# Substitutions in a minibinder against a DUF4440 domain-containing protein

The target is a DUF4440 domain-containing protein from the Bacteroidota/Chlorobiota group.

Target sequence: MKLKYLLVFAIFWACNEQTQNNKDQSLQQIIKADTDASKLATEIGFNNALLSVADSSFVKLGNGQLPIVGKTAFANSFDKDNDIKTITWQPINGEVAKSGELGYSWGDWQFKTQDTTYYGNYVTIWKKKTDGIWKMCLDGGNSTPNPKL

Starting binder sequence: MDPFAQLRAKEEEVRALAKERGYEDEEEFEKFMQRQYEDFAALMLFEAQVGGGGPAVVQQATTEFLAQFQRQTEELLAKQQ

The two are predicted to dock like this:
Amino acid sequence: MKLKYLLVFAIFWACNEQTQNNKDQSLQQIIKADTDASKLATEIGFNNALLSVADSSFVKLGNGQLPIVGKTAFANSFDKDNDIKTITWQPINGEVAKSGELGYSWGDWQFKTQDTTYYGNYVTIWKKKTDGIWKMCLDGGNSTPNPKL
Amino acid sequence: MDPFAQLRAKEEEVRALAKERGYEDEEEFEKFMQRQYEDFAALMLFEAQVGGGGPAVVQQATTEFLAQFQRQTEELLAKQQ
Repeated sequence: MKLKYLLVFAIFWACNEQTQNNKDQSLQQIIKADTDASKLATEIGFNNALLSVADSSFVKLGNGQLPIVGKTAFANSFDKDNDIKTITWQPINGEVAKSGELGYSWGDWQFKTQDTTYYGNYVTIWKKKTDGIWKMCLDGGNSTPNPKL
Repeated sequence: MDPFAQLRAKEEEVRALAKERGYEDEEEFEKFMQRQYEDFAALMLFEAQVGGGGPAVVQQATTEFLAQFQRQTEELLAKQQ
């Protein structure tokens, strides 16, 4: 009788550790996907980079504008041949659901001109598809003063 | 109000100021002017594509850019004097 309870307890402990490890790996994958998108944006442009990782359900939020809802609407919302390449961002942290298929990342962004840098923060929601690939399903953010002033 | 029309009006003011102060390095001045237009175009593209692009947001960004343009003009002209 006590041995049976010890075995059941060990199984619960092992399941909990596996769940925590999967959650940690999923967060690292989201942070990498977010970081890679920022790098890609400097190569192919900000909106082109978002489009390349966008889920079909993608929602783009912008200050002073109605939301752009759906990947197709987003693809039709900007000029692909004249897209900004001087925006960079860095994830600071994030969180992933216990089940490991939905999470968010947030961080800071910079937009540089020749004379001035503009600053802000963002949040991005990520969804893990059945093939294991993370897709961006929501992006939004805000401008801030220079954080080092 | 058209943000580029505002930039052109500011350019006229800046050129008049440079002439009044006898700024001599025409090549440096034209490079400075070209940079202002490039930076403003980049800012307008950013506001339209990233910042949401609402008219009030665009106007506030324009106003702040023109104030910066004025300050940078004063700095440029002061280097010769």

All structures and binding effects described here come from computation rather than measurement.

## 1. L to K at position 45

The change from L to K at position 45, in binder helix 2, is predicted to help binding greatly. Leucine packs against target I84; lysine keeps that contact while also touching and hydrogen-bonding to target N82. Its hydrocarbon stem and polar tip appear to suit this mixed loop surface. K45 is carried forward.

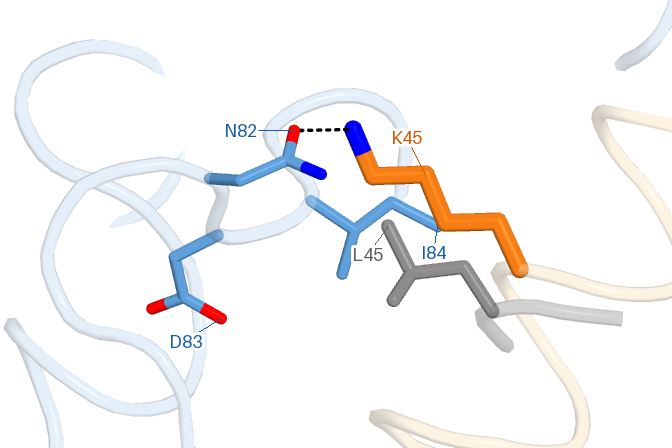
L to K at position 45, with the old side chain gray, the new one orange, and target N82, D83 and I84 blue. These views use one predicted model apiece and draw its polar contacts as dashes; the text goes by what most predictions agree on, which may be fewer bonds.

## 2. K to R at position 45

With K to R at position 45 installed, the candidate is predicted to be an inferior binder. Arginine keeps the target N82 contacts and bonds to the D83 backbone, but leaves I84. That packing may matter more than the added bond, and K45 stays.

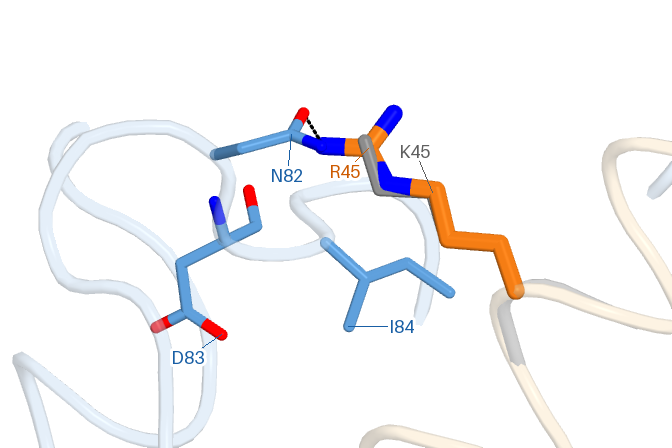
K to R at position 45, beside target N82, D83 and I84.

## 3. A to I at position 42

For A to I at position 42, in helix 2, modelled binding deteriorates relative to the best design so far. Alanine only grazes target F111 and T113, whereas isoleucine packs against both, and contacts with target D83 and Q65 appear elsewhere. These gains do not explain the decline, although the branched side chain may crowd the site. A42 stays.

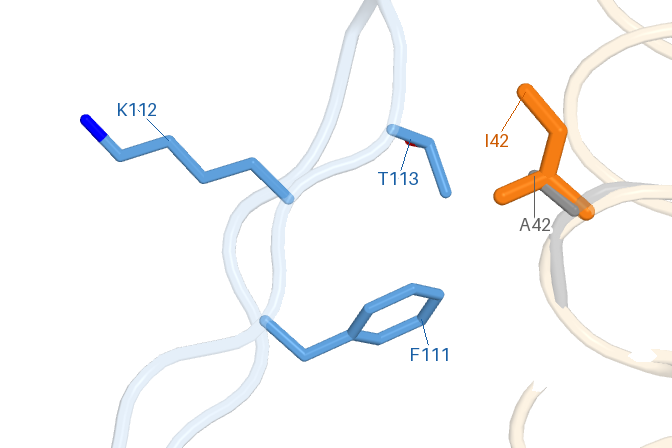
A to I at position 42, beside target F111, K112 and T113.

## 4. V to E at position 57

V to E at position 57, in binder helix 3, is expected to raise affinity for the target. Both residues rest against target N63, and the binder's G52 backbone gains a hydrogen bond to target Q65. Glutamate plausibly suits this polar loop better than valine, and E57 is carried forward.

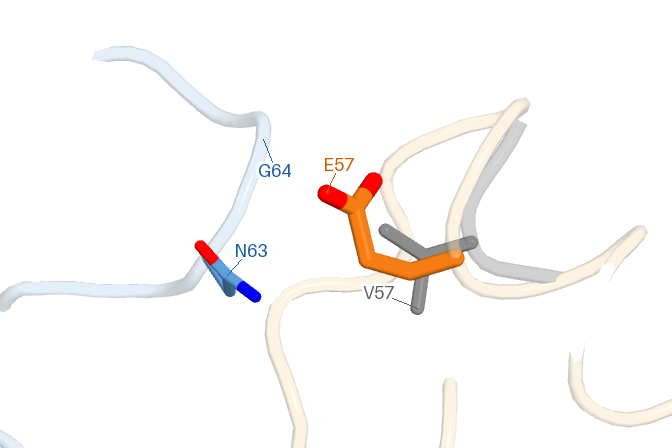
V to E at position 57, beside target N63 and G64.

## 5. A to W at position 42

The change from A to W at position 42 is predicted to hurt binding severely. Alanine lightly touches target F111 and T113, but tryptophan yields no reliable model of the complex, so its contacts are unknown. The indole is probably too large, and A42 stays.

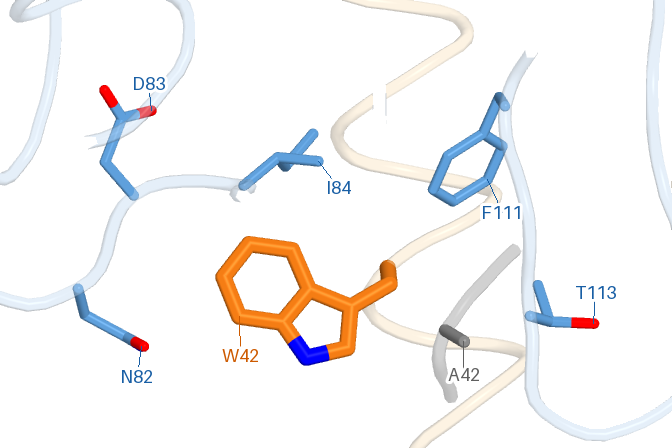
A to W at position 42, with target N82, I84, F111 and T113.

## 6. A to K at position 48

With A to K at position 48 installed in helix 2, the candidate is predicted to be a roughly equivalent binder. Neither residue makes lasting contact with the target, so the added charge seems to find no partner. A48 stays.

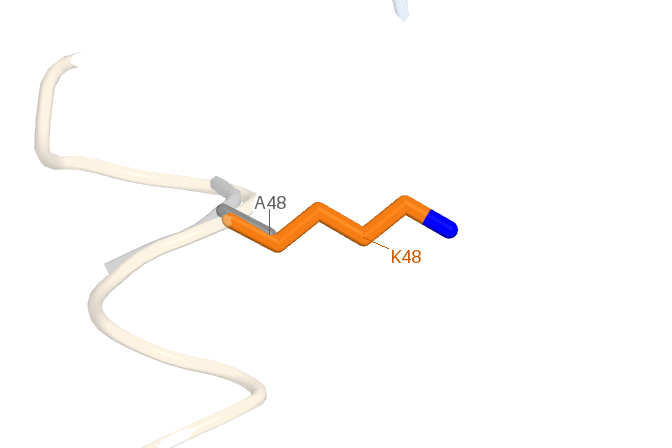
A to K at position 48, with no target residue near enough to draw.

## 7. A to Y at position 42

For A to Y at position 42, computed binding deteriorates sharply against the best design so far. Tyrosine goes beyond alanine's light contacts, packing against target I84, T86, F111 and T113 and hydrogen-bonding to T86. However, binder Q49 loses its packing and hydrogen bond with target I84, suggesting that the ring displaces a useful neighbour. A42 stays.

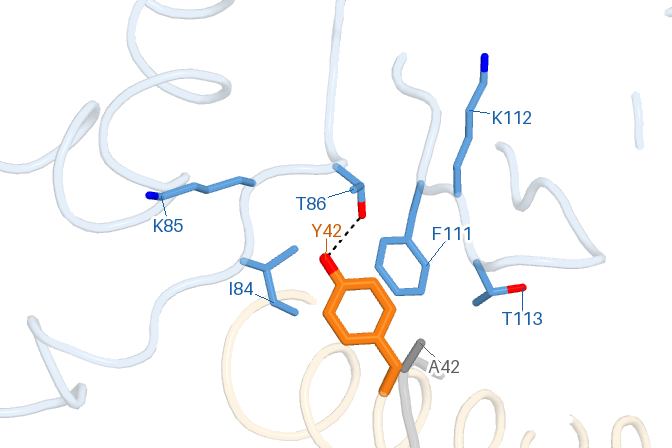
A to Y at position 42, among target I84, T86, F111 and T113.

## 8. V to Q at position 50

V to Q at position 50, in binder helix 2, is expected to lower affinity substantially. Glutamine still meets target F46 and I87, but its amide is probably a poor match for these nonpolar residues. Binder K45 also loses packing against target N82, and binder Q49 loses hydrogen bonds to target N47 and I84. V50 stays.

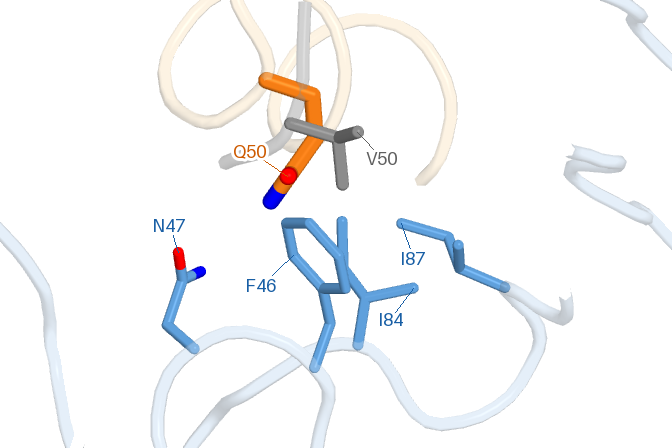
V to Q at position 50, among target F46, N47, I84 and I87.

## 9. Q to R at position 68

The change from Q to R at position 68, in helix 3, is predicted to be about neutral for binding. Arginine keeps the hydrogen bond to target T116, packs against it and adds a bond to Y118. Meanwhile, the backbone bond between binder G51 and target N63 disappears, perhaps offsetting these gains. Q68 stays.

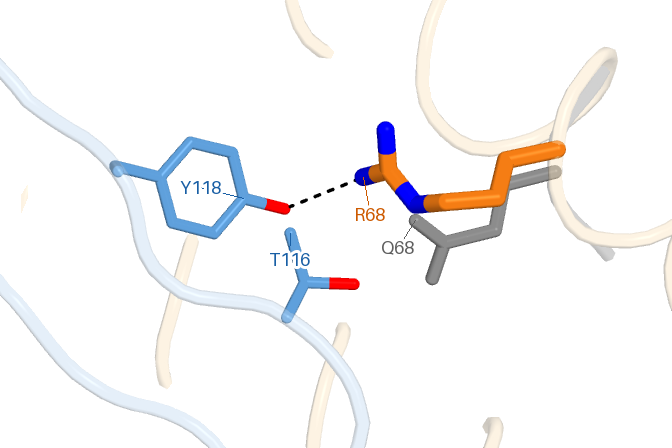
Q to R at position 68, beside target T116 and Y118.

## 10. E to K at position 47

With E to K at position 47 installed in helix 2, the candidate is predicted to be a superior binder. Glutamate has no stable target contact, and lysine only brushes target Q65 and S143. Elsewhere, the binder's V50 backbone bonds to target K60 and binder E57 bonds to target N63, while binder G51 loses its backbone bond to N63. The benefit may arise from this rearrangement or from the charge reversal. K47 is carried forward.

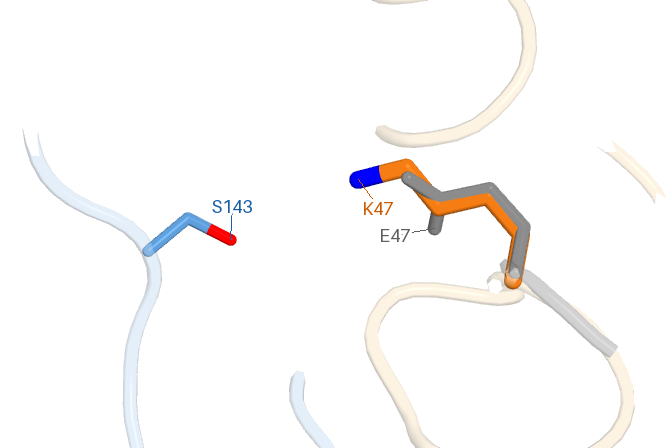
E to K at position 47, near target S143.

## 11. K to L at position 45

For K to L at position 45, modelled binding deteriorates relative to the best design so far. The restored leucine keeps target I84 but gives up N82, and binder Q49 loses its hold on I84. This again suggests that lysine's polar tip is useful, and K45 stays.

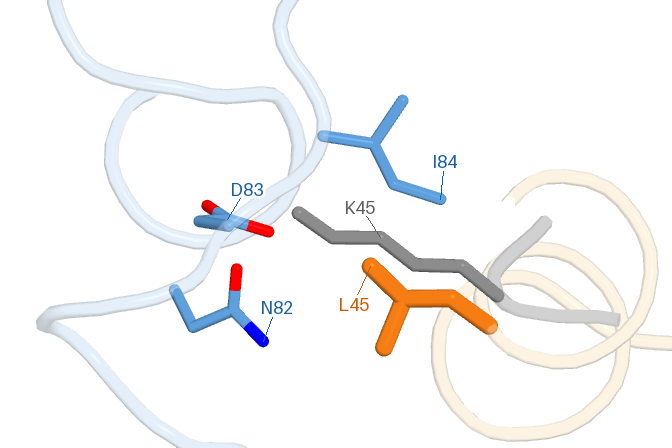
K to L at position 45, beside target N82, D83 and I84.

## 12. E to N at position 57

E to N at position 57 is expected to lower affinity markedly. Glutamate both packs against and hydrogen-bonds to target N63, whereas the shorter asparagine bonds only to its backbone. Lost reach or charge may contribute, and E57 stays.

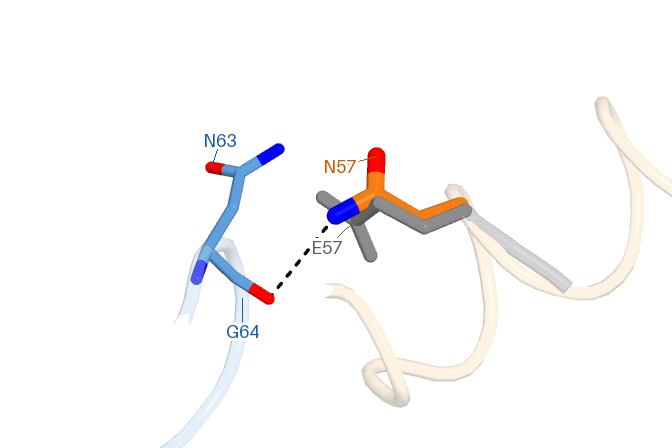
E to N at position 57, beside target N63 and G64.

## 13. Q to N at position 49

The change from Q to N at position 49, in helix 2, is predicted to hurt binding. The residue's backbone still bonds to target N47, but its bonds to the target N82 and I84 backbones vanish, along with packing against I84. Asparagine, one methylene shorter, apparently cannot reach this loop. Q49 stays.

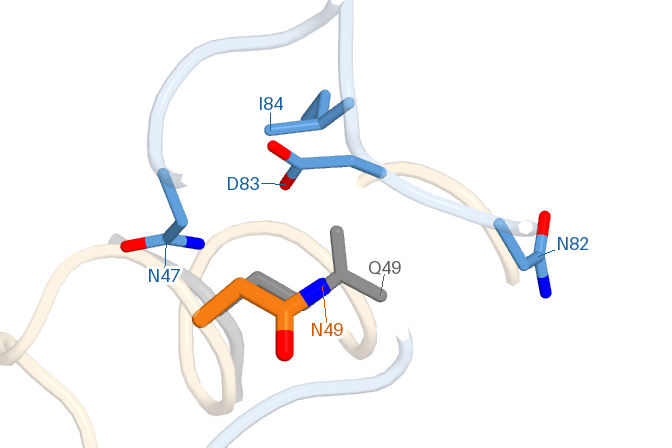
Q to N at position 49, among target N47, N82, D83 and I84.

## 14. F to Y at position 46

With F to Y at position 46 installed in binder helix 2, the candidate is predicted to be a far inferior binder. Both rings sit against target I84, I87, W109 and F111, so the likely cost is burying a hydroxyl in a hydrophobic pocket. Binder K45 gains a bond to the target N82 backbone, while binder Q49 loses its bond to target I84. Phenylalanine stays.

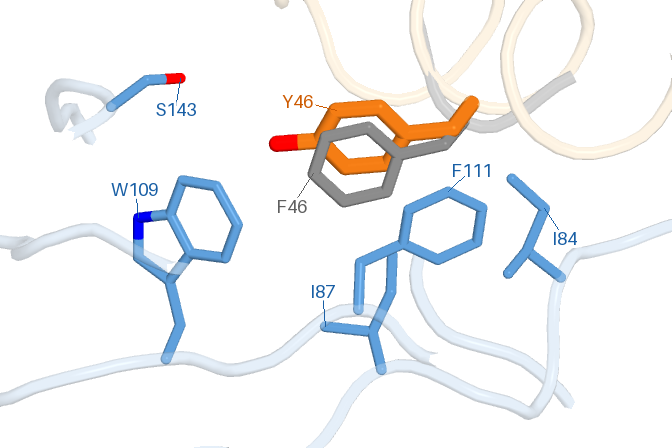
F to Y at position 46, among target I84, I87, W109 and F111.

## 15. A to Q at position 48

For A to Q at position 48, computed binding is essentially unchanged from the best design so far. Neither residue engages the target steadily, and a new bond from the binder's G53 backbone to target Q65 brings no evident benefit. A48 stays.

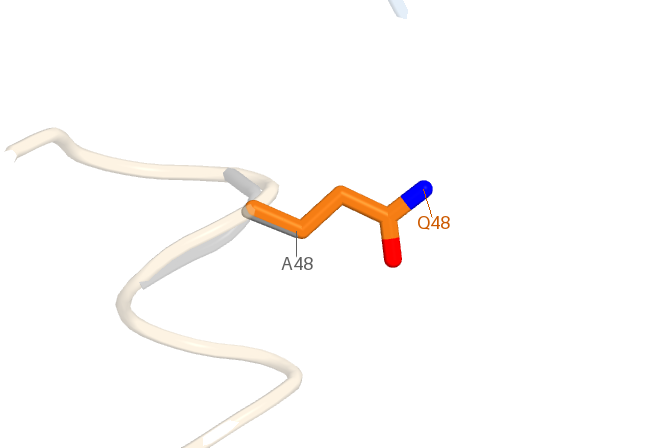
A to Q at position 48, with no target residue near enough to draw.

## 16. E to A at position 57

E to A at position 57 is expected to lower affinity for the target. Alanine makes only glancing contact with target N63, losing glutamate's packing and hydrogen bond, which probably accounts for the decline. The contacts do not explain why asparagine fares worse still. E57 stays.

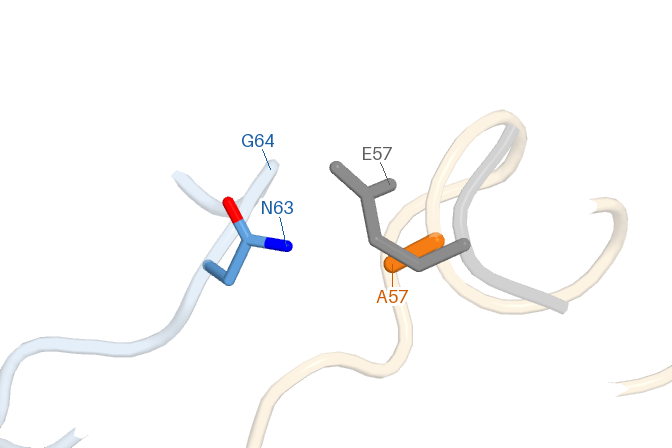
E to A at position 57, beside target N63 and G64.

## 17. V to H at position 50

The change from V to H at position 50 is predicted to hurt binding greatly. Histidine keeps valine's contacts with target F46, I87 and K60 and adds W109, while binder G52 gains a backbone bond to target N63. As with glutamine, a larger, polar side chain seems ill suited to this hydrophobic patch. V50 stays.

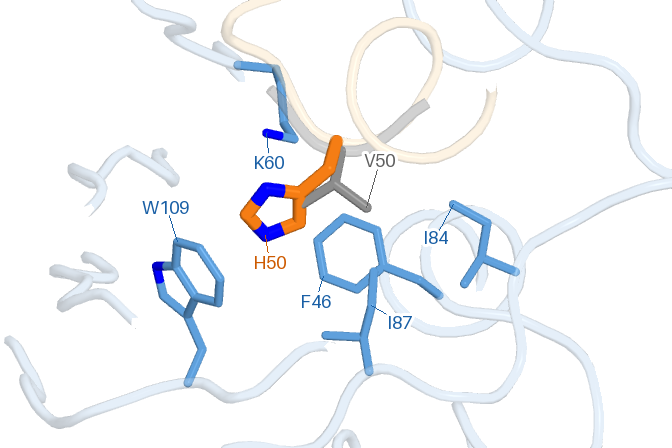
V to H at position 50, among target F46, K60, I87 and W109.

## 18. Q to M at position 68

With Q to M at position 68 installed, the candidate is predicted to be a comparable binder. Methionine replaces the hydrogen bond to target T116 with packing, and binder E57 loses its bond to target N63. The position appears to tolerate either kind of contact, and Q68 stays.

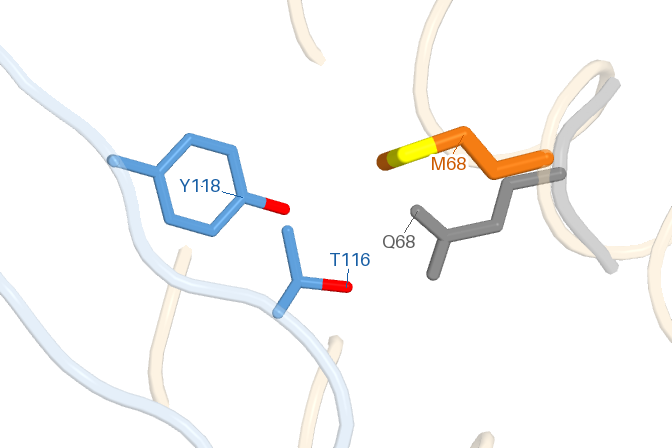
Q to M at position 68, beside target T116 and Y118.

## Final design and target preferences

The best design overall combines L to K at position 45, E to K at position 47 and V to E at position 57. It is predicted to bind far better than the starting design, and its interface is modelled with confidence.

Final binder sequence: MDPFAQLRAKEEEVRALAKERGYEDEEEFEKFMQRQYEDFAALMKFKAQVGGGGPAEVQQATTEFLAQFQRQTEELLAKQQ

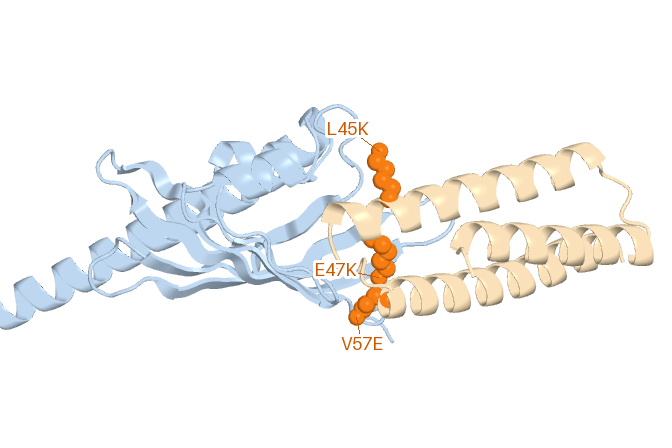
The final complex, with the target pale blue, the binder pale orange and the substituted side chains as orange spheres.

The predictions favor a hydrophobic centre on binder helix 2: phenylalanine at position 46 against target I84, I87, W109 and F111, and valine at position 50 against target F46 and I87. Around it they favor long polar side chains, with binder K45 and Q49 reaching target N82 and I84, and binder E57 reaching target N63. Lysine is preferred to glutamate at position 47 despite little direct contact. Binder R35, E38 and D39 meet the target loop from T113 to D115, and binder L43 meets target Y118, but their preferences are untested.

Binder positions 48 and 68 tolerate the substitutions tried. The predictions argue against enlarging A42, placing polar groups at positions 46 or 50, shortening Q49 or E57, or replacing K45 with leucine or arginine, even where such a substitution adds contacts.